The starting design is a 93-residue minibinder that lays two helices and neighbouring loops against an elongation factor Tu-like protein from Propionibacteriales. Every structure and binding outcome here is computed, and none is measured.

Target sequence: MTSMGKFIFEIRDAFDPLDGYEGDVTLAGVRVDYDGDSLAVGDTLLVPVSGGRTVRSTVAQFPLTSFTDRDLRAISVVGVTAADVLIGSRAERATD

Starting design: GKFILTFELSPEMQKLHKEAANNPSKQKFIQRMLKVAAKEFVRKELGLDPSDFIFRSYVDFSKKGKAPHLFPVEVEAKSKKAGLDFIKKLKEQ

Co-folded model of the target and the binder:
């Protein structure tokens, strides 16, 4: 029933959301592995943070959807702030 | 050494660029995304470590006279070795 597949996103930068956009942080990075449906608003993205923890964030908006040559994406999420995000880490879509 | 990488922006990014003229938030977003793209080129295409370089975006956000299709990112090597490696890898492209 759910067609949620693997989505792995390597975070290259994290910064405040664009004015007027939803979310607590903009995650800039690259898709490194994915299968099935594209990531969607409302999906849960597991974001590594300092202290060895992983936070469940919610995809709120896509500030950038077409930067096609590089698999580059910008994803605005709720539930984590720029200060907590580990640059270089991998965020994964939760499949539960 | 200093080098210039240029990137063709998607229609979506070109629209954001037009909207950015009086919008510092969009300016910052475009500049940061272009630097990410340049770092990914250095990492993925050149096989070099982006931390050996300084990346600066010089995007012009004025609306006067220009509809640029290519957007520059300056790449400055932190060492002579990094600069020579950059040139070598570019020639292999």
């Amino acid at each position: 029933m759910t067609s949620m597949g693997k989505f792995i996103f390597e975070i290259r930068d994290a910064f405040d959301p664009l004015d007027g956009y939803e979310g607590d942080v903009t995650l800039a990075g690259v898709r490194v592995d994915y299968d099935g449906d594209s990531l969607a608003v409302g999906d849960t993205l597991l974001v590594p943070v300092s202290g060895g923890r992983t936070v469940r964030s919610t995809v709120a908006q896509f500030p950038l959807t077409s930067f096609t040559d590089r698999d580059l994406r910008a994803i605005s999420v709720v539930g984590v702030t720029a200060a907590d995000v580990l640059i270089g880490s991998r965020a994964e879509r939760a499949t539960d | 050494g200093k080098f210039i990488l240029t990137f063709e922006l998607s229609p979506e990014m070109q629209k954001l660029h037009k909207e950015a003229a009086n919008n510092p938030s969009k300016q910052k977003f475009i500049q940061r995304m272009l630097k990410v793209a340049a770092k990914e080129f250095v990492r993925k295409e050149l096989g070099l470590d982006p931390s050996d370089f300084i990346f600066r975006s010089y995007v012009d956000f004025s609306k006067k006279g220009k509809a640029p299709h290519l957007f520059p990112v300056e790449v400055e090597a932190k060492s002579k070795k990094a600069g020579l490696d950059f040139i070598k890898k570019l020639k292999e492209q």

The binder's first helix meets the target loop running from Leu64 to Phe67. Its second helix crosses the target's strands, setting Phe29 and Met33 on nonpolar side chains and pairing Arg32 and Glu40 with target Asp13 and Arg12. Each candidate is compared with the baseline, the best design so far, and all substitutions are in the binder.

Is F7V+L9H+F29Y+V36P predicted to gain affinity? Phe7 grazes target Arg70, Leu9 rests on Phe67, Phe29 fills a hydrophobic patch around Phe15 and Leu64, and Val36 leans on Arg12. No, predicted affinity falls sharply, and no reliable pose emerges. Proline may disrupt the second helix, though the added polar groups could also contribute.

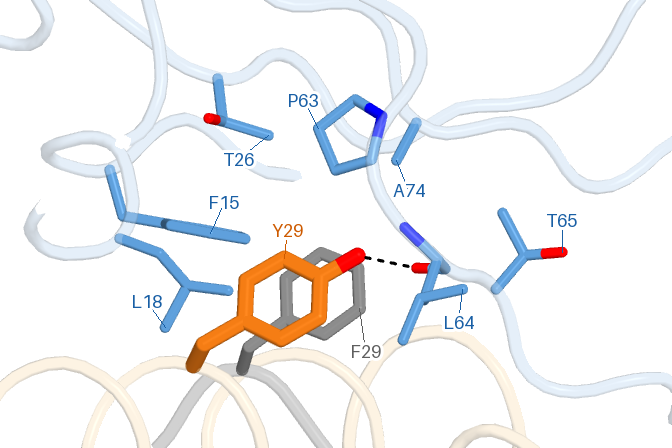
F29Y beside target Phe15, Leu18 and Leu64, with the old side chain gray, the new one orange and target residues blue. In every panel, a dashed line is a polar contact in that particular model; the text follows the consensus of the predictions, so the two can differ.

Would you expect E12M+R32Y+R43D to gain or lose affinity? Glu12 hydrogen-bonds to target Thr65 and Ser66, Arg32 pairs with Asp13, and Arg43 lies against the like-charged Arg12. It loses heavily in the prediction, leaving the pose uncertain. Methionine cannot replace those side-chain hydrogen bonds, nor tyrosine the salt bridge, which probably outweighs any relief of repulsion.

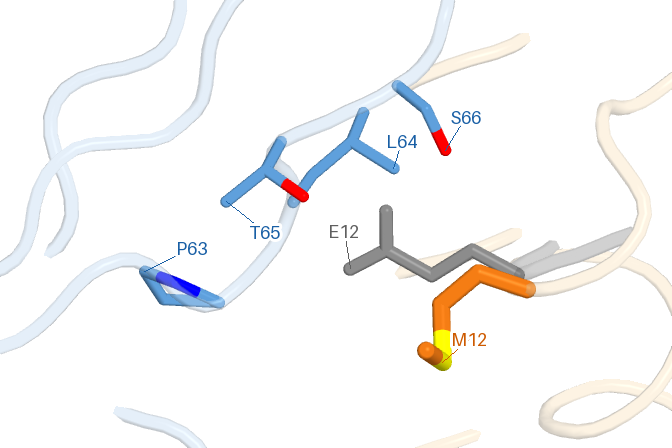
E12M overlaid on the baseline pose, near target Leu64, Thr65 and Ser66.

Might R32Y+E40M+F41M be expected to bind more poorly? Arg32 and Glu40 form salt bridges with target Asp13 and Arg12, while Phe41 brushes Arg70. Yes, much poorer binding is expected, with no dependable placement. Removing both charged partners is the likely cause.

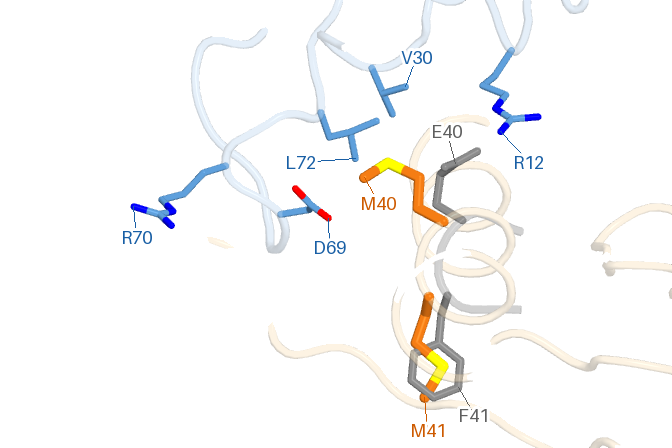
E40M+F41M near target Arg12, Val30 and Arg70.

Would E40D+F41Y+R43K be predicted to outcompete the baseline? Glu40 lies on target Arg12 and Val30, Phe41 skims Arg70, and Arg43 adjoins Arg12. No, it would plausibly lose. Asp40 keeps the salt bridge but stops packing on Arg12, Tyr41 makes no steady contact, and Lys43 pairs with target Glu10 while staying near Arg12. Side-chain length may matter at position 40 as well as charge.

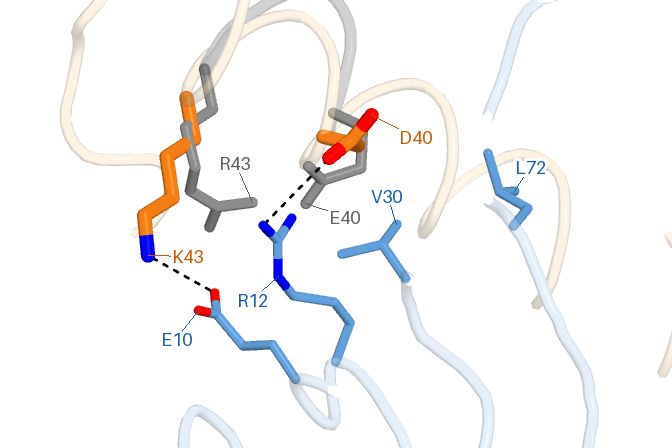
E40D+R43K among target Glu10, Arg12 and Val30.

Does S10A+S25K+V36K weaken or strengthen the modelled association? Ser10 and Ser25 hydrogen-bond to the target backbone at Ser66 and Asp19, and Val36 rests on Arg12. It weakens it greatly, and no convincing pose remains. Both hydroxyls are gone, and Lys36 would probably bring positive charge up against that arginine.

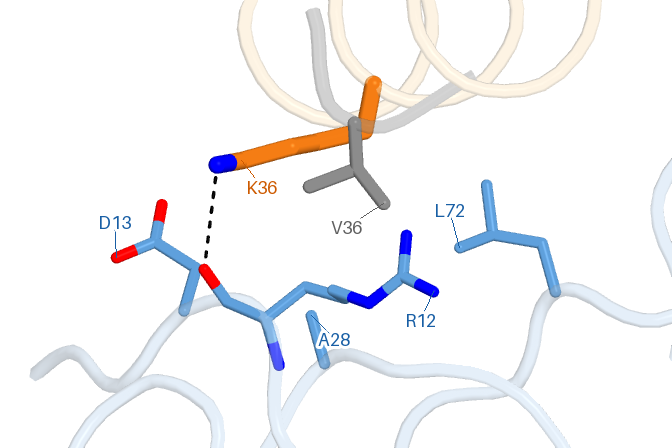
V36K near target Arg12, Asp13 and Leu72.

Do you agree that S10N+L16I+A67I should be a better binder? Ser10 bonds to the backbone of target Ser66, Leu16 grazes Pro63, and Ala67 has no steady partner. Yes, it is predicted to bind better, and it becomes the baseline. Asn10 keeps the bond and reaches target Phe67, while the isoleucines contribute little or no contact. Binder Met33 and Val36 now meet target Leu72, so closer packing may outweigh a hydrogen bond that Glu12 loses to target Ser66.

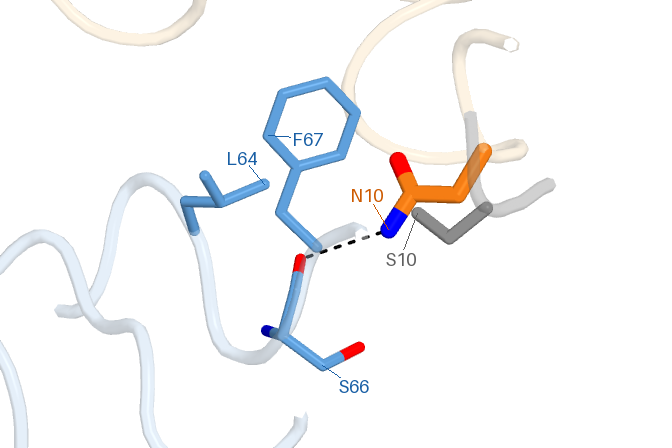
S10N beside target Leu64, Ser66 and Phe67.

Is K28N+R56S+K64P a gain in predicted affinity? Lys28 brushes target Phe15 and Asp16, while Arg56 and Lys64 make no steady contact. Yes, predicted affinity improves, and all three carry forward. Asn28 only skims target Phe15 and the others remain off the interface, so contacts do not explain the gain.

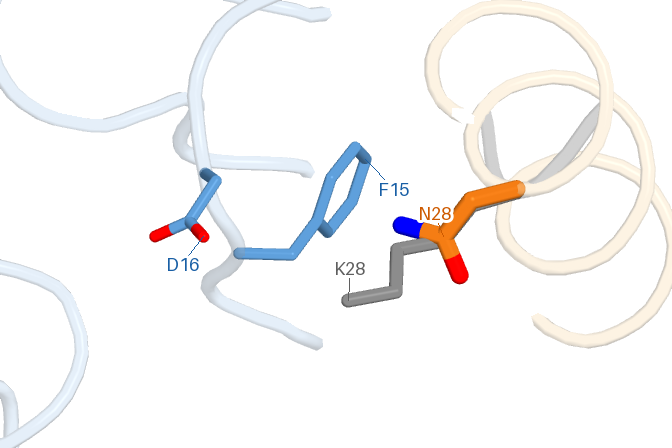
K28N near target Phe15 and Asp16.

Should E8P+Q31K+K66D gain or lose affinity? Glu8 grazes target Phe67, and Gln31 and Lys66 have no lasting partners. Neither, as predicted affinity is about the same, so the baseline stays. Pro8 settles on target Thr68 without evident net benefit.

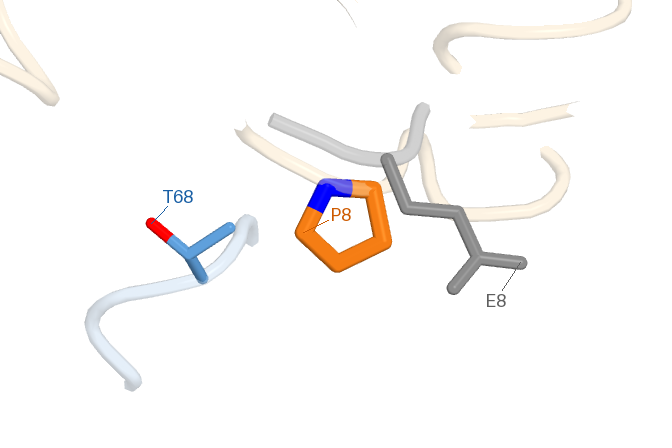
E8P beside target Thr68.

Might K26Y+F29M+R32W be expected to bind less well? Lys26 lies on target Leu18, Phe29 occupies the hydrophobic patch, and Arg32 pairs with Asp13. Yes, far poorer binding is expected, and the pose is unresolved. Tryptophan cannot supply the salt bridge, and methionine may fill the patch less well than a flat ring.

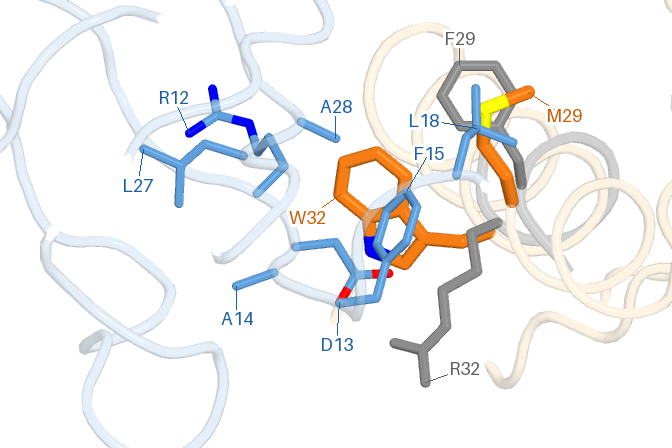
F29M+R32W overlaid on the baseline pose, near target Asp13, Phe15 and Leu18.

Would E8R+N10E+V36I+E40K be expected to outcompete the baseline? Glu8 skims target Phe67, Asn10 bonds to Ser66, Val36 touches Arg12 and Leu72, and Glu40 pairs with Arg12. No, it is predicted to lose by a wide margin. Arg8 only brushes target Thr68, Glu10 lacks the backbone bond, Ile36 trades Leu72 for Ala28, and Lys40 pairs with Asp69 instead of Arg12. The new salt bridge apparently cannot repay these losses.

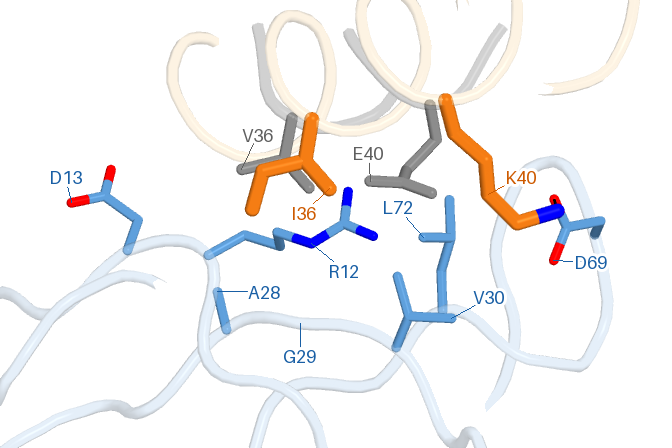
E40K+V36I among target Arg12, Ala28, Asp69 and Leu72.

Does H17Y+A21P+Q31K+E45K weaken or strengthen the computed association? None of the old residues steadily touches the target. It strengthens it, and this candidate becomes the baseline. The new residues also stay off the interface, while binder Glu40 gains target Leu72 and Lys26 and Met33 shed some packing. The contacts give no clear reason, though a steadier fold or added positive charge facing an acidic target might help.

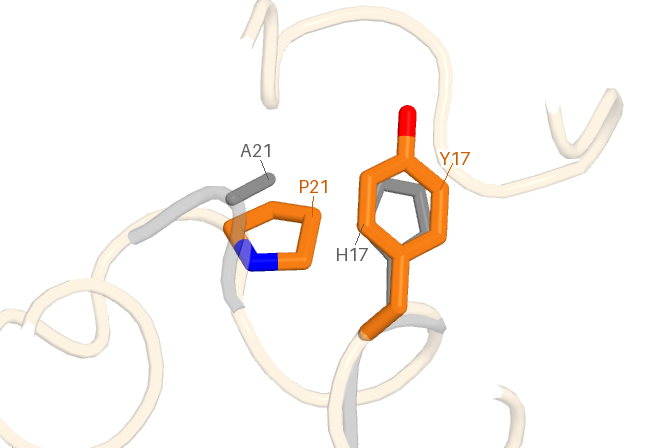
H17Y+A21P, with no target residue near enough to draw.

Do you agree that F7E+N23M+M33P+E40Q should bind better? Phe7 rests on target Thr68, Asn23 grazes Asp19, Met33 covers Ala28 and Leu64, and Glu40 pairs with Arg12. No, it is predicted to bind far worse, without a trustworthy pose. Proline probably distorts the second helix, and glutamine lacks the charge for a salt bridge.

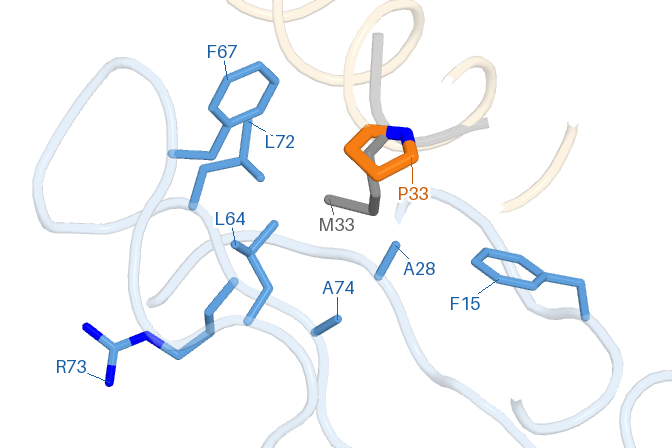
M33P overlaid on the baseline pose, near target Ala28, Leu64 and Phe67.

Is N10T+Q14K+N28E predicted to raise affinity? Asn10 bonds to target Ser66, Gln14 has no steady partner, and Asn28 skims Phe15. No, predicted affinity drops. Thr10 keeps the bond and touches target Phe67, while Lys14 and Glu28 make no lasting contact. Packing shifts elsewhere, with gains as well as losses, so the cause is unclear.

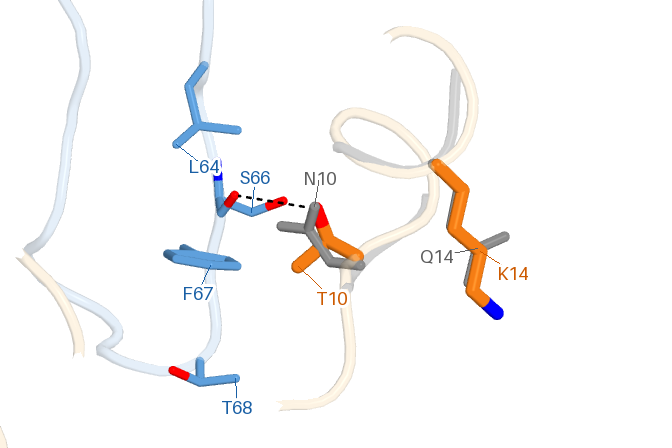
N10T+Q14K near target Ser66 and Phe67.

Should E8N+L9M+F29Y gain or lose affinity? Glu8 brushes target Phe67, Leu9 lies on it, and Phe29 sits in the hydrophobic patch. It loses a great deal in the prediction. Asn8 grazes target Thr68 and Met9 keeps Phe67. Tyr29 hydrogen-bonds to the backbone of target Leu64 but stops packing on Leu64 and Thr26, suggesting that its hydroxyl spoils a close fit.

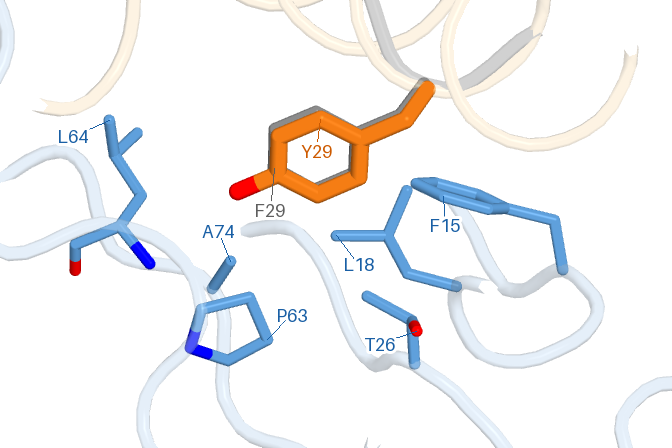
F29Y among target Phe15, Thr26, Pro63 and Leu64.

Might N10L+E12N+R32M be expected to bind more weakly? Asn10 and Glu12 hydrogen-bond to target Ser66 and Thr65, and Arg32 pairs with Asp13. Yes, much weaker binding is expected. Leu10 lies on target Ser66 and Phe67, Asn12 hardly reaches that loop, and Met32 retains only Phe15. Nonpolar contact seems a poor replacement for these polar anchors.

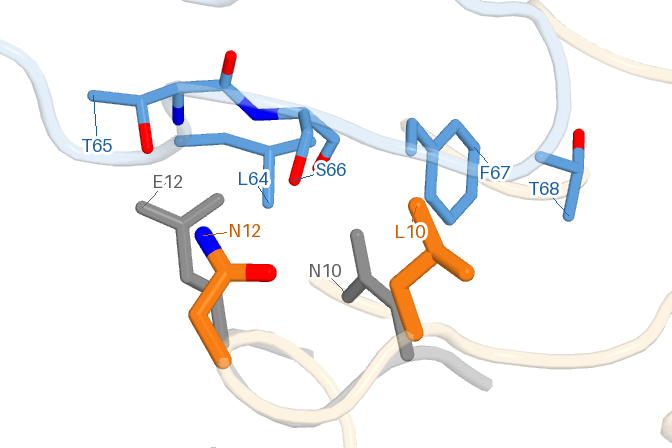
E12N+N10L along the target loop from Leu64 to Thr68.

Would N10G+L34D+V36I+A37V be predicted to outcompete the baseline? Asn10 bonds to target Ser66, Leu34 and Ala37 pack against Phe67, and Val36 meets Arg12 and Leu72. No, it would plausibly lose badly. Gly10 and Asp34 lose contact, Ile36 swaps target Leu72 for Ala28, and Val37 only brushes Leu72. Binder Leu9 also leaves target Phe67, so losing the nonpolar cover around that ring is a likely cause.

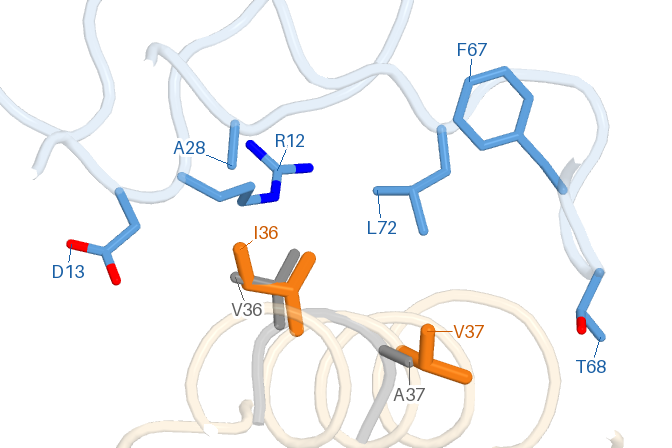
V36I+A37V near target Arg12, Phe67 and Leu72.

The best design overall carries S10N+L16I+A67I, K28N+R56S+K64P and H17Y+A21P+Q31K+E45K. It has a confidently modelled interface and is predicted to bind far better than the start.

Final design: GKFILTFELNPEMQKIYKEAPNNPSKQNFIKRMLKVAAKEFVRKKLGLDPSDFIFSSYVDFSKPGKIPHLFPVEVEAKSKKAGLDFIKKLKEQ

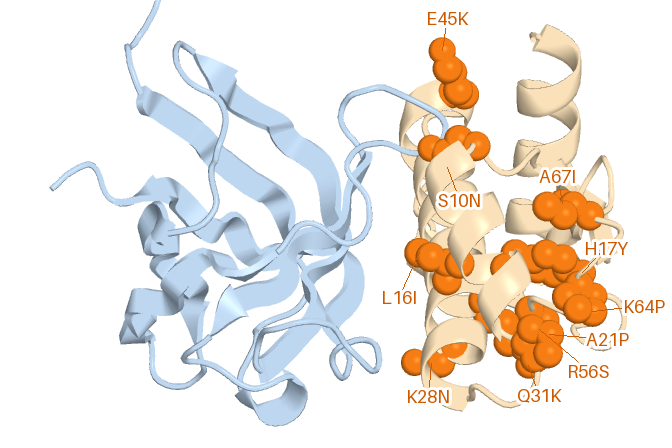
The final complex, with the target pale blue, the binder pale orange and the side chains changed from the start as orange spheres.

Because substitutions came in groups, the case for each position is an inference. The predictions favor a nonpolar centre, with binder Phe29 in the patch around target Phe15 and Leu64, Met33 alongside, and Val36 against target Arg12 and Leu72. Binder Leu9, Met13, Leu34 and a small Ala37 surround target Phe67. Around that centre, they favor Arg32 for target Asp13 and the full length of Glu40 for target Arg12. They also favor hydrogen bonds from binder Asn10, Glu12 and Ser25 to target Ser66, Thr65 and Asp19, respectively.

The predictions disfavor proline within the second helix, tyrosine or methionine at position 29, charge at 34 or 36, and loss of either the Arg32 or the Glu40 salt bridge. Every predicted gain keeps the central side chains and mostly changes residues at the rim or away from the target.